Researcher: A methionine in a surface loop marks this site on Protein Ves, with acidic side chains on nearby strands. The binder is a nanobody, and both chains are numbered sequentially.

The target is: MEYFDMRKMSVNLWRNAAGETREICTFPPAKRDFYWRASIASIAANGEFSLFPGMERIVTLLEGGEMLLESADRFNHTLKPFQPFAFAADQVVKAKLTAGQMSMDFNIMTRLDVCKAKVRIAERTFTTFGSRGGVVFVINGAWQLGDKLLTTDQGACWFDGRHTLRLLQPQGKLLFSEINWLAGHSPDQVQ

The starting nanobody is: QVQLQESGGGLVQAGGSLRLSCAASGRTWRINNMGWFRQAPGKEREFVAAIILLDGKTYDADSVKGRFAISRDNAKNTVYLQMNSLKPEDTAVYYCAANASFRNINSEESYRYWGQGTQVTVSS

Modelled complex:
Amino acid sequence: MEYFDMRKMSVNLWRNAAGETREICTFPPAKRDFYWRASIASIAANGEFSLFPGMERIVTLLEGGEMLLESADRFNHTLKPFQPFAFAADQVVKAKLTAGQMSMDFNIMTRLDVCKAKVRIAERTFTTFGSRGGVVFVINGAWQLGDKLLTTDQGACWFDGRHTLRLLQPQGKLLFSEINWLAGHSPDQVQ
Amino acid sequence: QVQLQESGGGLVQAGGSLRLSCAASGRTWRINNMGWFRQAPGKEREFVAAIILLDGKTYDADSVKGRFAISRDNAKNTVYLQMNSLKPEDTAVYYCAANASFRNINSEESYRYWGQGTQVTVSS
Repeated sequence: MEYFDMRKMSVNLWRNAAGETREICTFPPAKRDFYWRASIASIAANGEFSLFPGMERIVTLLEGGEMLLESADRFNHTLKPFQPFAFAADQVVKAKLTAGQMSMDFNIMTRLDVCKAKVRIAERTFTTFGSRGGVVFVINGAWQLGDKLLTTDQGACWFDGRHTLRLLQPQGKLLFSEINWLAGHSPDQVQ
Repeated sequence: QVQLQESGGGLVQAGGSLRLSCAASGRTWRINNMGWFRQAPGKEREFVAAIILLDGKTYDADSVKGRFAISRDNAKNTVYLQMNSLKPEDTAVYYCAANASFRNINSEESYRYWGQGTQVTVSS
């Protein structure tokens, strides 16, 4: 179990100065040739997503103005708050900020044919199904995970086990991404 | 959300120099630019200088051009205002400001976050 807080995370500035990335975790941990990776991006100008051949990316807008995502001849998609959008990360995808405001988004990348992510927004207490990977990020409210209290801009990632996220107040919003390993693949076999 | 703390204000003789600092804390990933405004007694608050945090591009008011320089230290979430060749008319409360917008960076209405201000007094 690895806890994180946006206030304490290291920042990776994009080459084109259009944004910055805060890495949450990778699997395997701290490896550049990962099978899956979670991060938060802050986007302050029109620009392009980095290429990651062999990966799928799911982007979820958390805060700020809507973004138009364009891949020439493949798609033209308006990214709306809390609506995950998936695309192959080997394409050039341009992001356009439609309201002149910076945006904050959650990114999860998974290696094609090895594992797959799902992303959803939780507004109630839940228990995970014991998938071999997960990430939670608190959008608002107070959430209990074991003995850890998580509030806005805090979260956790894990690589095994079942976990309960308890909403402690009547209202709250939390992003949950789970990682499912595809047939014939296991995190124990690839480490 | 974002908290701004100014420092470095004080009393200085005309022709002197002063360096203001503004440190940002909290949700700093939500700001794109930082700047300085000033307000003299009985006057409206006016734009002084601003910097885009990601690319370092700067903007200066005509009244301070060539005398004041804004700079950044992104590792510290801090911007600086170097004020040289100070004049009595530069006497004001100087406010640090920040926003998430990349438009209208010289307009007070574009800035969401404000510091408490620091007094600069230039004596003749």

Modeller: That methionine is the target's Met102, and the binder's Ala100 in CDR3 rests against it. All structures and outcomes here are computed, not measured. Each design is compared with the template, the best one so far.

Researcher: Which direction does binding move with L54M/A100L/S101Y?

Modeller: Downward, as predicted. In the template, Leu54 lies against target Ala17, Ala100 meets target Met102, and Ser101 grazes target Gly100. The variant has no reliable pose. Enlarging two adjacent CDR3 residues may crowd the target loop, but the swaps can't be separated.

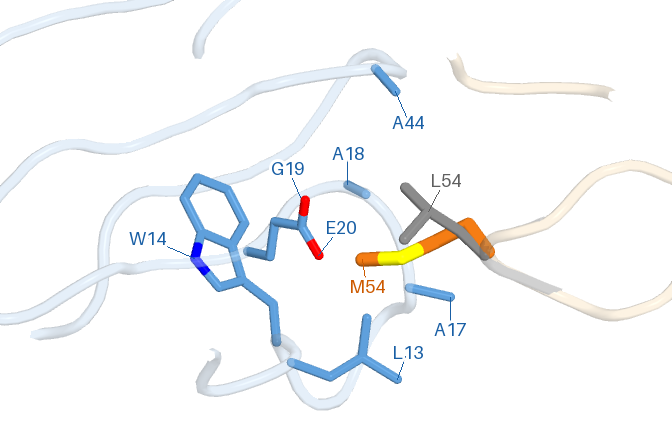
L54M overlaid on the template's pose near target Ala17, Gly19 and Glu20, with the old side chain gray, the new one orange and target residues blue. Dashes in these pictures mark polar contacts in a single prediction; the text goes by what most predictions agree on, which may be fewer bonds.

Researcher: Tell me whether R27Q/W29I affects how the binder binds the target.

Modeller: It seems to: predicted binding weakens, and the placement becomes uncertain. In CDR1, Arg27 forms salt bridges with target Glu63 and Asp153, while Trp29 covers target Met6, Arg7, Arg22 and Asp153. Glutamine lacks the charge and isoleucine the broad ring, so either could be costly.

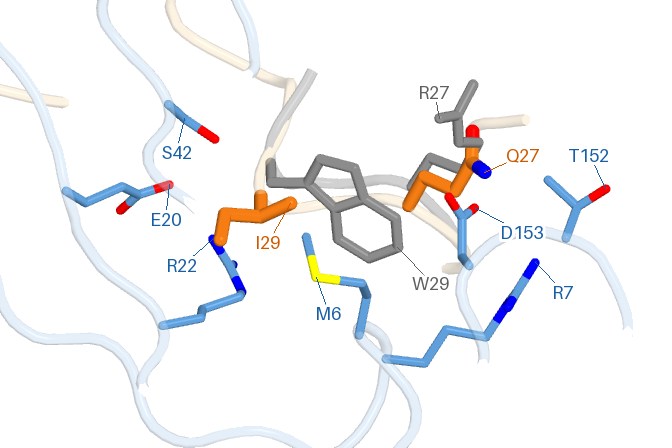
R27Q/W29I overlaid on the template's pose near target Met6, Arg7, Arg22 and Asp153.

Researcher: What does I31E/F102L do to affinity?

Modeller: It lowers predicted affinity. The binder's Ile31 only brushes target Met102, whereas its Phe102 nestles against target Ala44, Leu97, Gly100 and Gln101. No dependable pose emerges. A new negative charge near an acidic patch might be unwelcome, though that is only an inference.

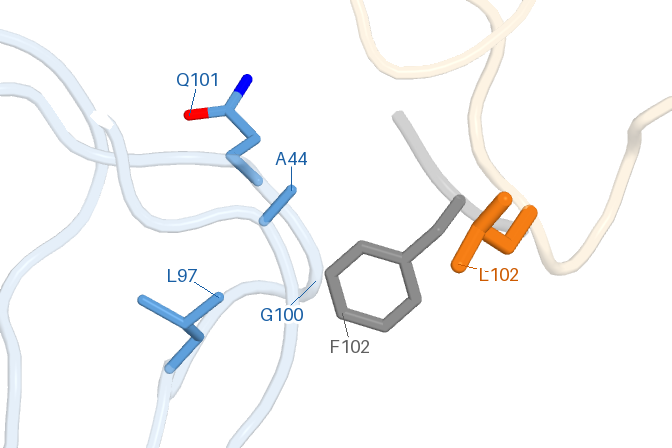
F102L overlaid on the template's pose near target Ala44, Leu97, Gly100 and Gln101.

Researcher: Is I52R/D55G tolerated without loss of affinity?

Modeller: Yes, predicted affinity even improves, and this becomes the template. Neither Ile52 nor Arg52 keeps a steady contact, and position 55 skims target Ala17 before and after. Elsewhere, the binder's Lys76 gains a salt bridge with target Glu20, while its Phe102 leaves target Ala44. Any benefit from these CDR2 swaps looks indirect.

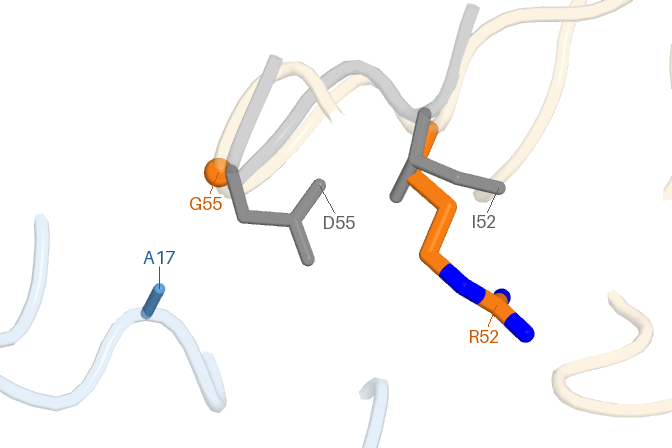
I52R/D55G with target Ala17.

Researcher: What does W29Y/A100K/F102K do to binding?

Modeller: It greatly weakens predicted binding, leaving no credible pose. The template's Ala100 and Phe102 make backbone hydrogen bonds with target Met102 and Gly100 respectively, and Trp29 covers the patch around target Met6. Lysines bring charge beside nonpolar Met102 and Leu97 of the target, which may be the trouble.

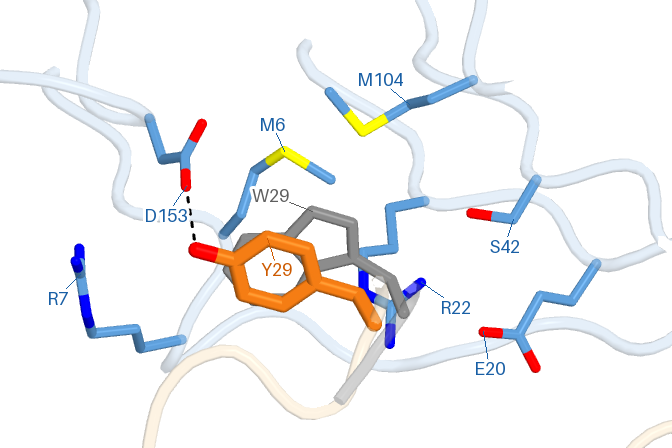
W29Y near target Met6, Arg7, Met104 and Asp153.

Researcher: Is it true that W29Y/L54I/R112E would leave binding unaffected?

Modeller: No, predicted binding rises, and all three swaps enter the template. Tyr29 keeps tryptophan's contacts with target Met6, Arg7, Met104 and Asp153, gives up Arg22 and the backbone bond to Ser42, and hydrogen-bonds to Asp153. Ile54 extends from target Gly19 to Glu20 and Ala44. Position 112 has no steady contact either way. The binder's Arg30 also gains a hydrogen bond to the target's Met102 backbone, and Asn32 replaces Ala100 in packing against that residue. The credit is shared.

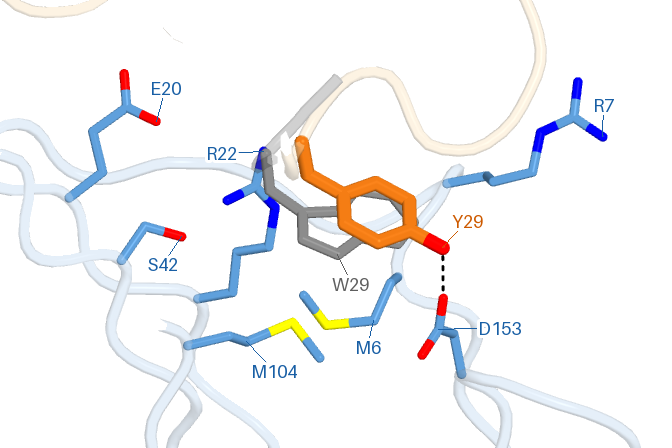
W29Y with target Met6, Arg7, Arg22, Ser42, Met104 and Asp153.

Researcher: Which way does binding go with G26R/R30H/I31P/R103T?

Modeller: Sharply downward in the prediction, with no settled pose. The template's Arg30 links target Glu63, by a salt bridge, to the Met102 backbone. Histidine is shorter and mostly neutral, and proline next door could distort CDR1. Gly26 and Arg103, bordering target Arg7 and Gly100, could also matter.

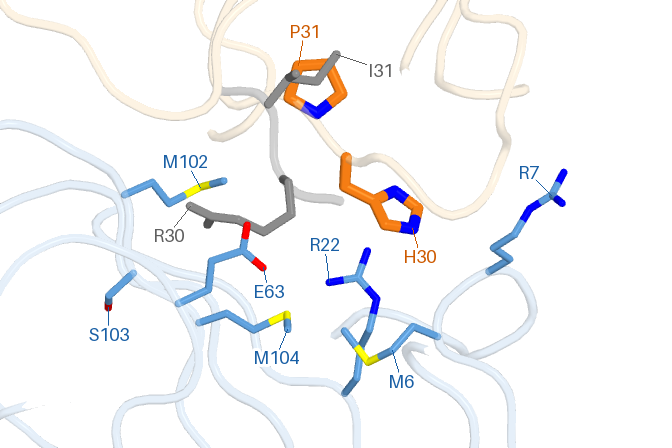
R30H/I31P overlaid on the template's pose near target Glu63, Met102 and Met104.

Researcher: Does M34E/A100R/R103K affect binding?

Modeller: It seems to: modelled binding weakens. Arg100 keeps alanine's backbone bond with target Met102, Lys103 still meets target Gly100, and position 34 has no steady contact before or after. But the binder's Arg30 loses its bond to target Met102 and its contact with Met104.

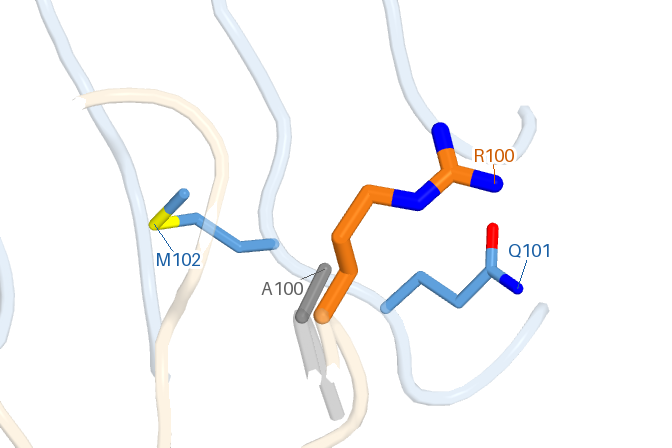
A100R with target Gln101 and Met102.

Researcher: What does A100R/R103K alone do to affinity?

Modeller: It lowers predicted affinity too, so M34E isn't needed for a loss. Arg100 retains the backbone bond, Lys103 now only grazes target Gly100, and Arg30 again releases the target's Met102 backbone. A long side chain at 100 may disturb that neighbouring link.

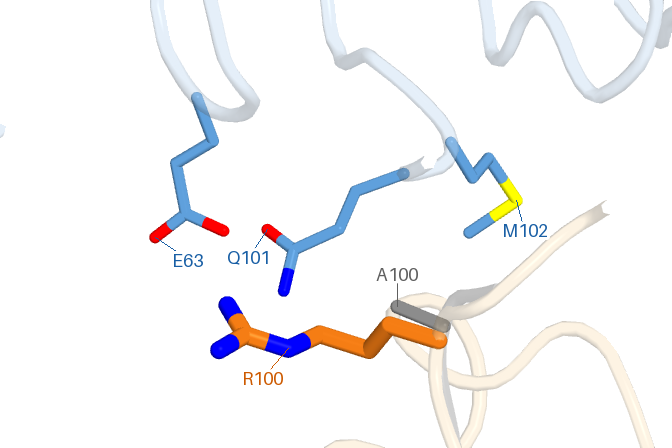
A100R with target Glu63, Gln101 and Met102.

Researcher: Is Y29A/R30L tolerated?

Modeller: No, much of the predicted affinity is lost, along with any trustworthy pose. Alanine cannot replace Tyr29's ring or its hydrogen bond to target Asp153. Leucine cannot reproduce Arg30's polar links to target Glu63 and Met102. Together they probably strip CDR1 of its grip.

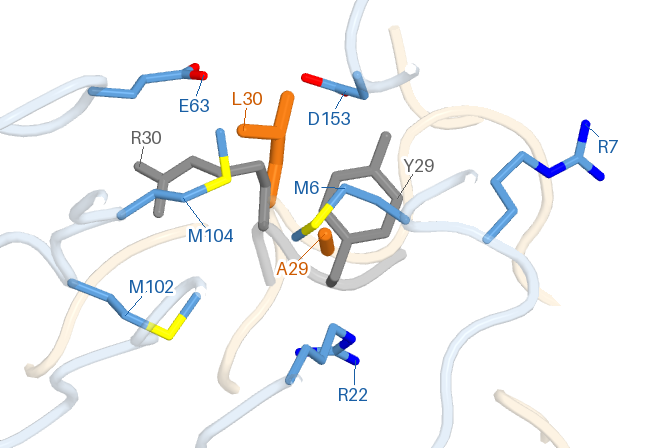
Y29A/R30L overlaid on the template's pose near target Met6, Glu63, Met102 and Asp153.

Researcher: What does I31T/A100K do to binding?

Modeller: It weakens predicted binding severely. Thr31 brushes target Met102 as isoleucine does, and Lys100 keeps the backbone bond while adding a salt bridge to target Glu63. Arg30 even gains one to target Asp153, but loses its bond to Met102, and Tyr29 leaves target Met104. The contacts don't explain so large a drop, and extra salt bridges evidently guarantee nothing.

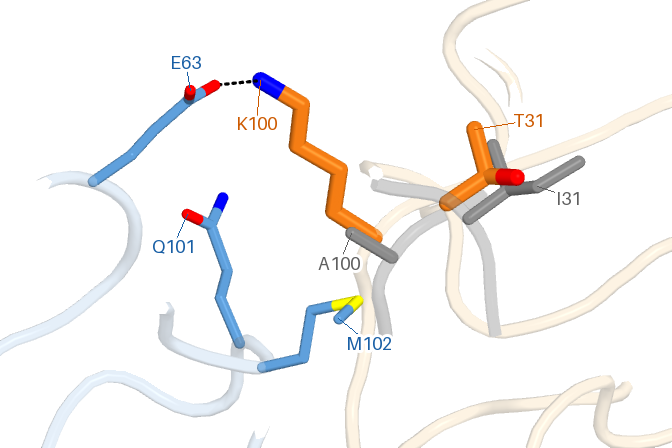
I31T/A100K with target Glu63, Gln101 and Met102.

Researcher: Would N32M/F102Y leave binding unaffected?

Modeller: No, predicted binding drops steeply, and the pose is unresolved. The template's Asn32 rests on target Met102, and its Phe102 fits against target Ala44 and Leu97. Tyrosine's hydroxyl may suit that largely nonpolar spot poorly, or the longer Met32 may crowd the loop.

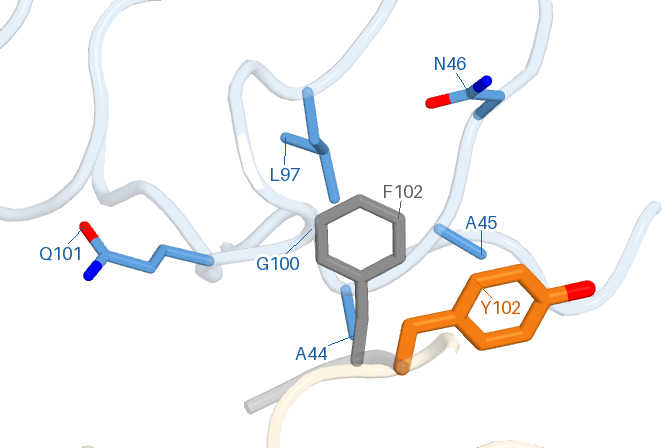
F102Y near target Ala44, Asn46, Leu97 and Gly100.

Researcher: Which direction does binding take with I31L/R103K/N104G/E108P?

Modeller: Upward, by prediction, giving a new template. Leu31 still just brushes target Met102, Lys103 touches target Gly100 more lightly than arginine, and positions 104 and 108 remain without steady contacts. The binder's Ser101 gains a hydrogen bond to the target's Gly100 backbone, while Ile54 leaves target Ala44. Glycine and proline may favor a suitable CDR3 shape. Lys103 is evidently acceptable here, which casts more suspicion on A100R in the earlier pair.

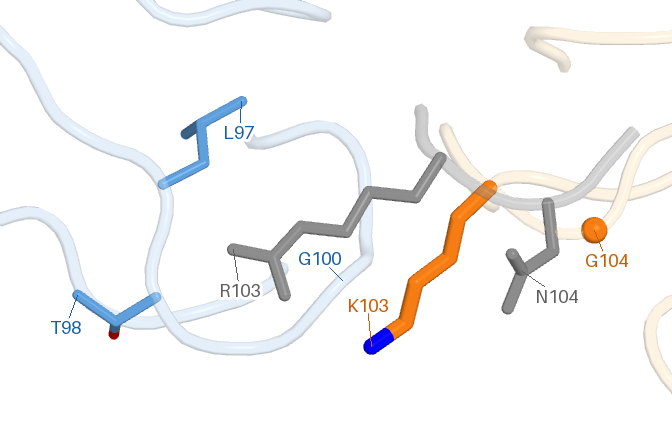
R103K/N104G with target Leu97, Thr98 and Gly100.

Researcher: Tell me whether I54M/F102L affects binding.

Modeller: It seems to: predicted binding improves, and both swaps join the template. Flexible Met54 keeps isoleucine's contacts with target Gly19 and Glu20 and adds Leu13, Ser42 and Ala44. Leu102 keeps phenylalanine's contacts and backbone bond while adding target Ala44 and Met102, although Ser101 loses its hydrogen bond. Both residues appear in earlier, weaker designs, so the accompanying swaps seem to matter.

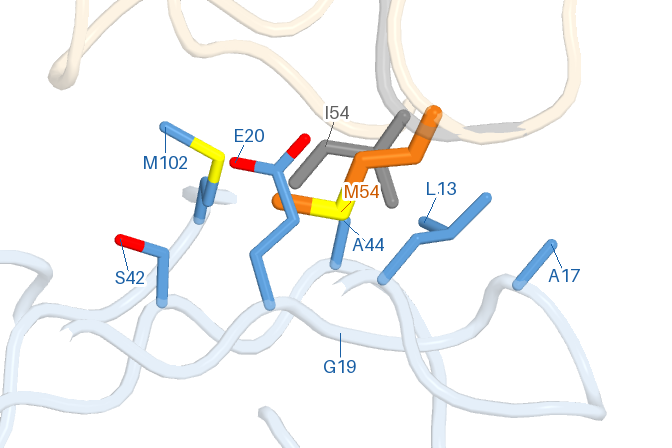
I54M with target Leu13, Gly19, Glu20, Ser42 and Ala44.

Researcher: What does M54I/A100R do to affinity?

Modeller: It lowers computed affinity. The shorter Ile54 keeps most of methionine's contacts but misses target Leu13. Arg100 preserves the backbone bond with target Met102, while Arg30 once more loses its own bond there. Either change could contribute.

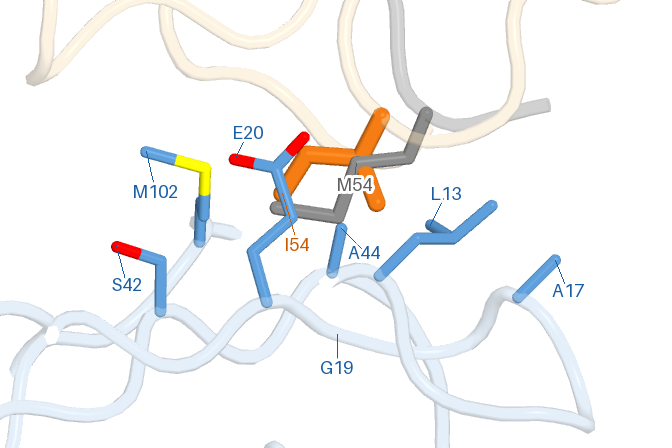
M54I with target Leu13, Gly19, Glu20, Ser42 and Ala44.

Researcher: Is N99S/A100R tolerated without loss of affinity?

Modeller: No, predicted affinity falls. Position 99 has no steady contact as either residue, and Arg100 keeps alanine's backbone bond. Arg30 lets go of target Met102, as in every design with Arg100, and Tyr29 slips off target Met104.

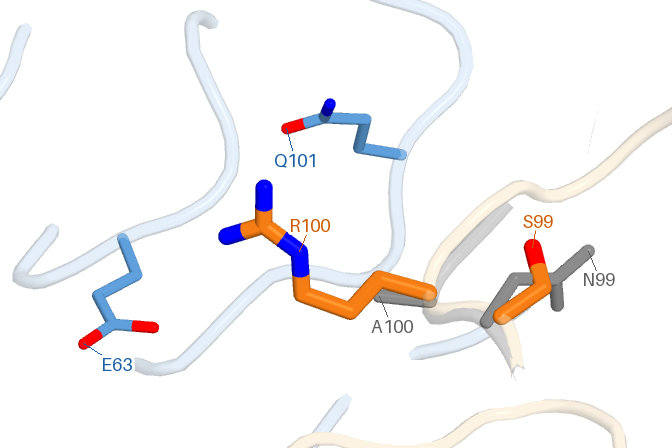
N99S/A100R with target Glu63 and Gln101.

Researcher: What does R30Q/A100G do to binding?

Modeller: It weakens predicted binding greatly. Gln30 hydrogen-bonds to target Glu63 but lacks arginine's salt bridge and its link to Met102. The binder's Gly100 keeps the backbone bond, though it may loosen CDR3. The binder's Arg27 also ends up near the like-charged target Arg7. Losing Arg30 is a plausible cause, though not an isolated one.

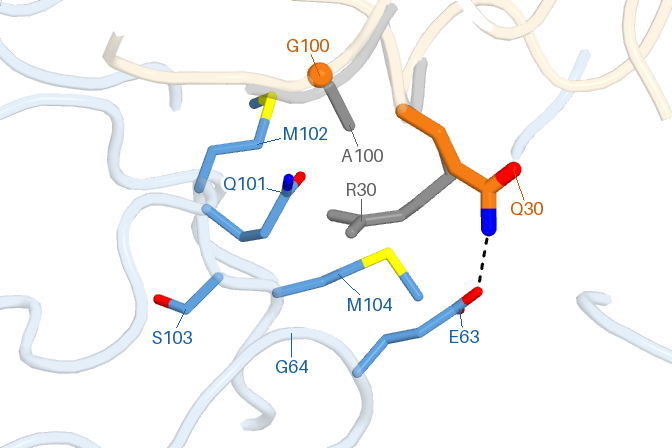
R30Q/A100G with target Glu63, Gln101, Met102 and Met104.

Researcher: Which design comes out best overall?

Modeller: The template formed by I54M/F102L. It has a confidently modelled interface and is predicted to bind far better than the start.

Its sequence is: QVQLQESGGGLVQAGGSLRLSCAASGRTYRLNNMGWFRQAPGKEREFVAAIRLMGGKTYDADSVKGRFAISRDNAKNTVYLQMNSLKPEDTAVYYCAANASLKGINSPESYEYWGQGTQVTVSS

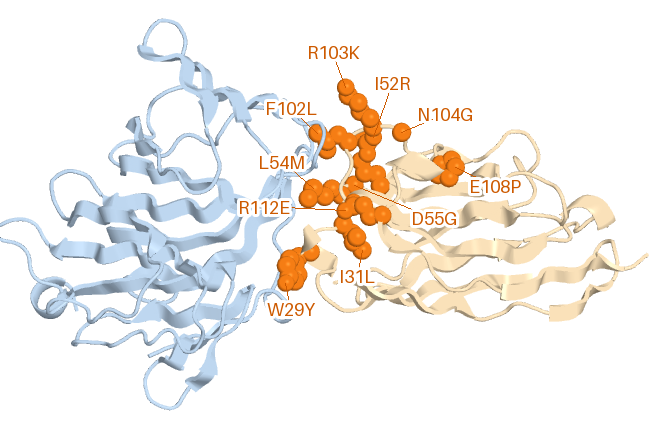
The final complex, with the target pale blue, the binder pale orange and side chains that differ from the start as orange spheres.

Researcher: So what does this target want from a binder?

Modeller: The predictions favor a positively charged CDR1, with Arg27 pairing with target Glu63 and Asp153, and Arg30 bridging Glu63 and the Met102 backbone. Position 29 favors an aromatic ring over target Met6 and Arg7, with tyrosine also bonding to Asp153. Flexible nonpolar side chains suit the other patches: Met54 reaching target Leu13, and Leu102 against target Ala44 and Leu97. Asn32 and a small Ala100 sit beside target Met102, and backbone bonds from binder positions 100 and 102 hold that loop.

The predictions disfavor replacing Arg30, removing the ring at 29, putting long or charged residues at 100, and placing lysine or tyrosine at 102. Every swap comes in combination, so these preferences remain inferences.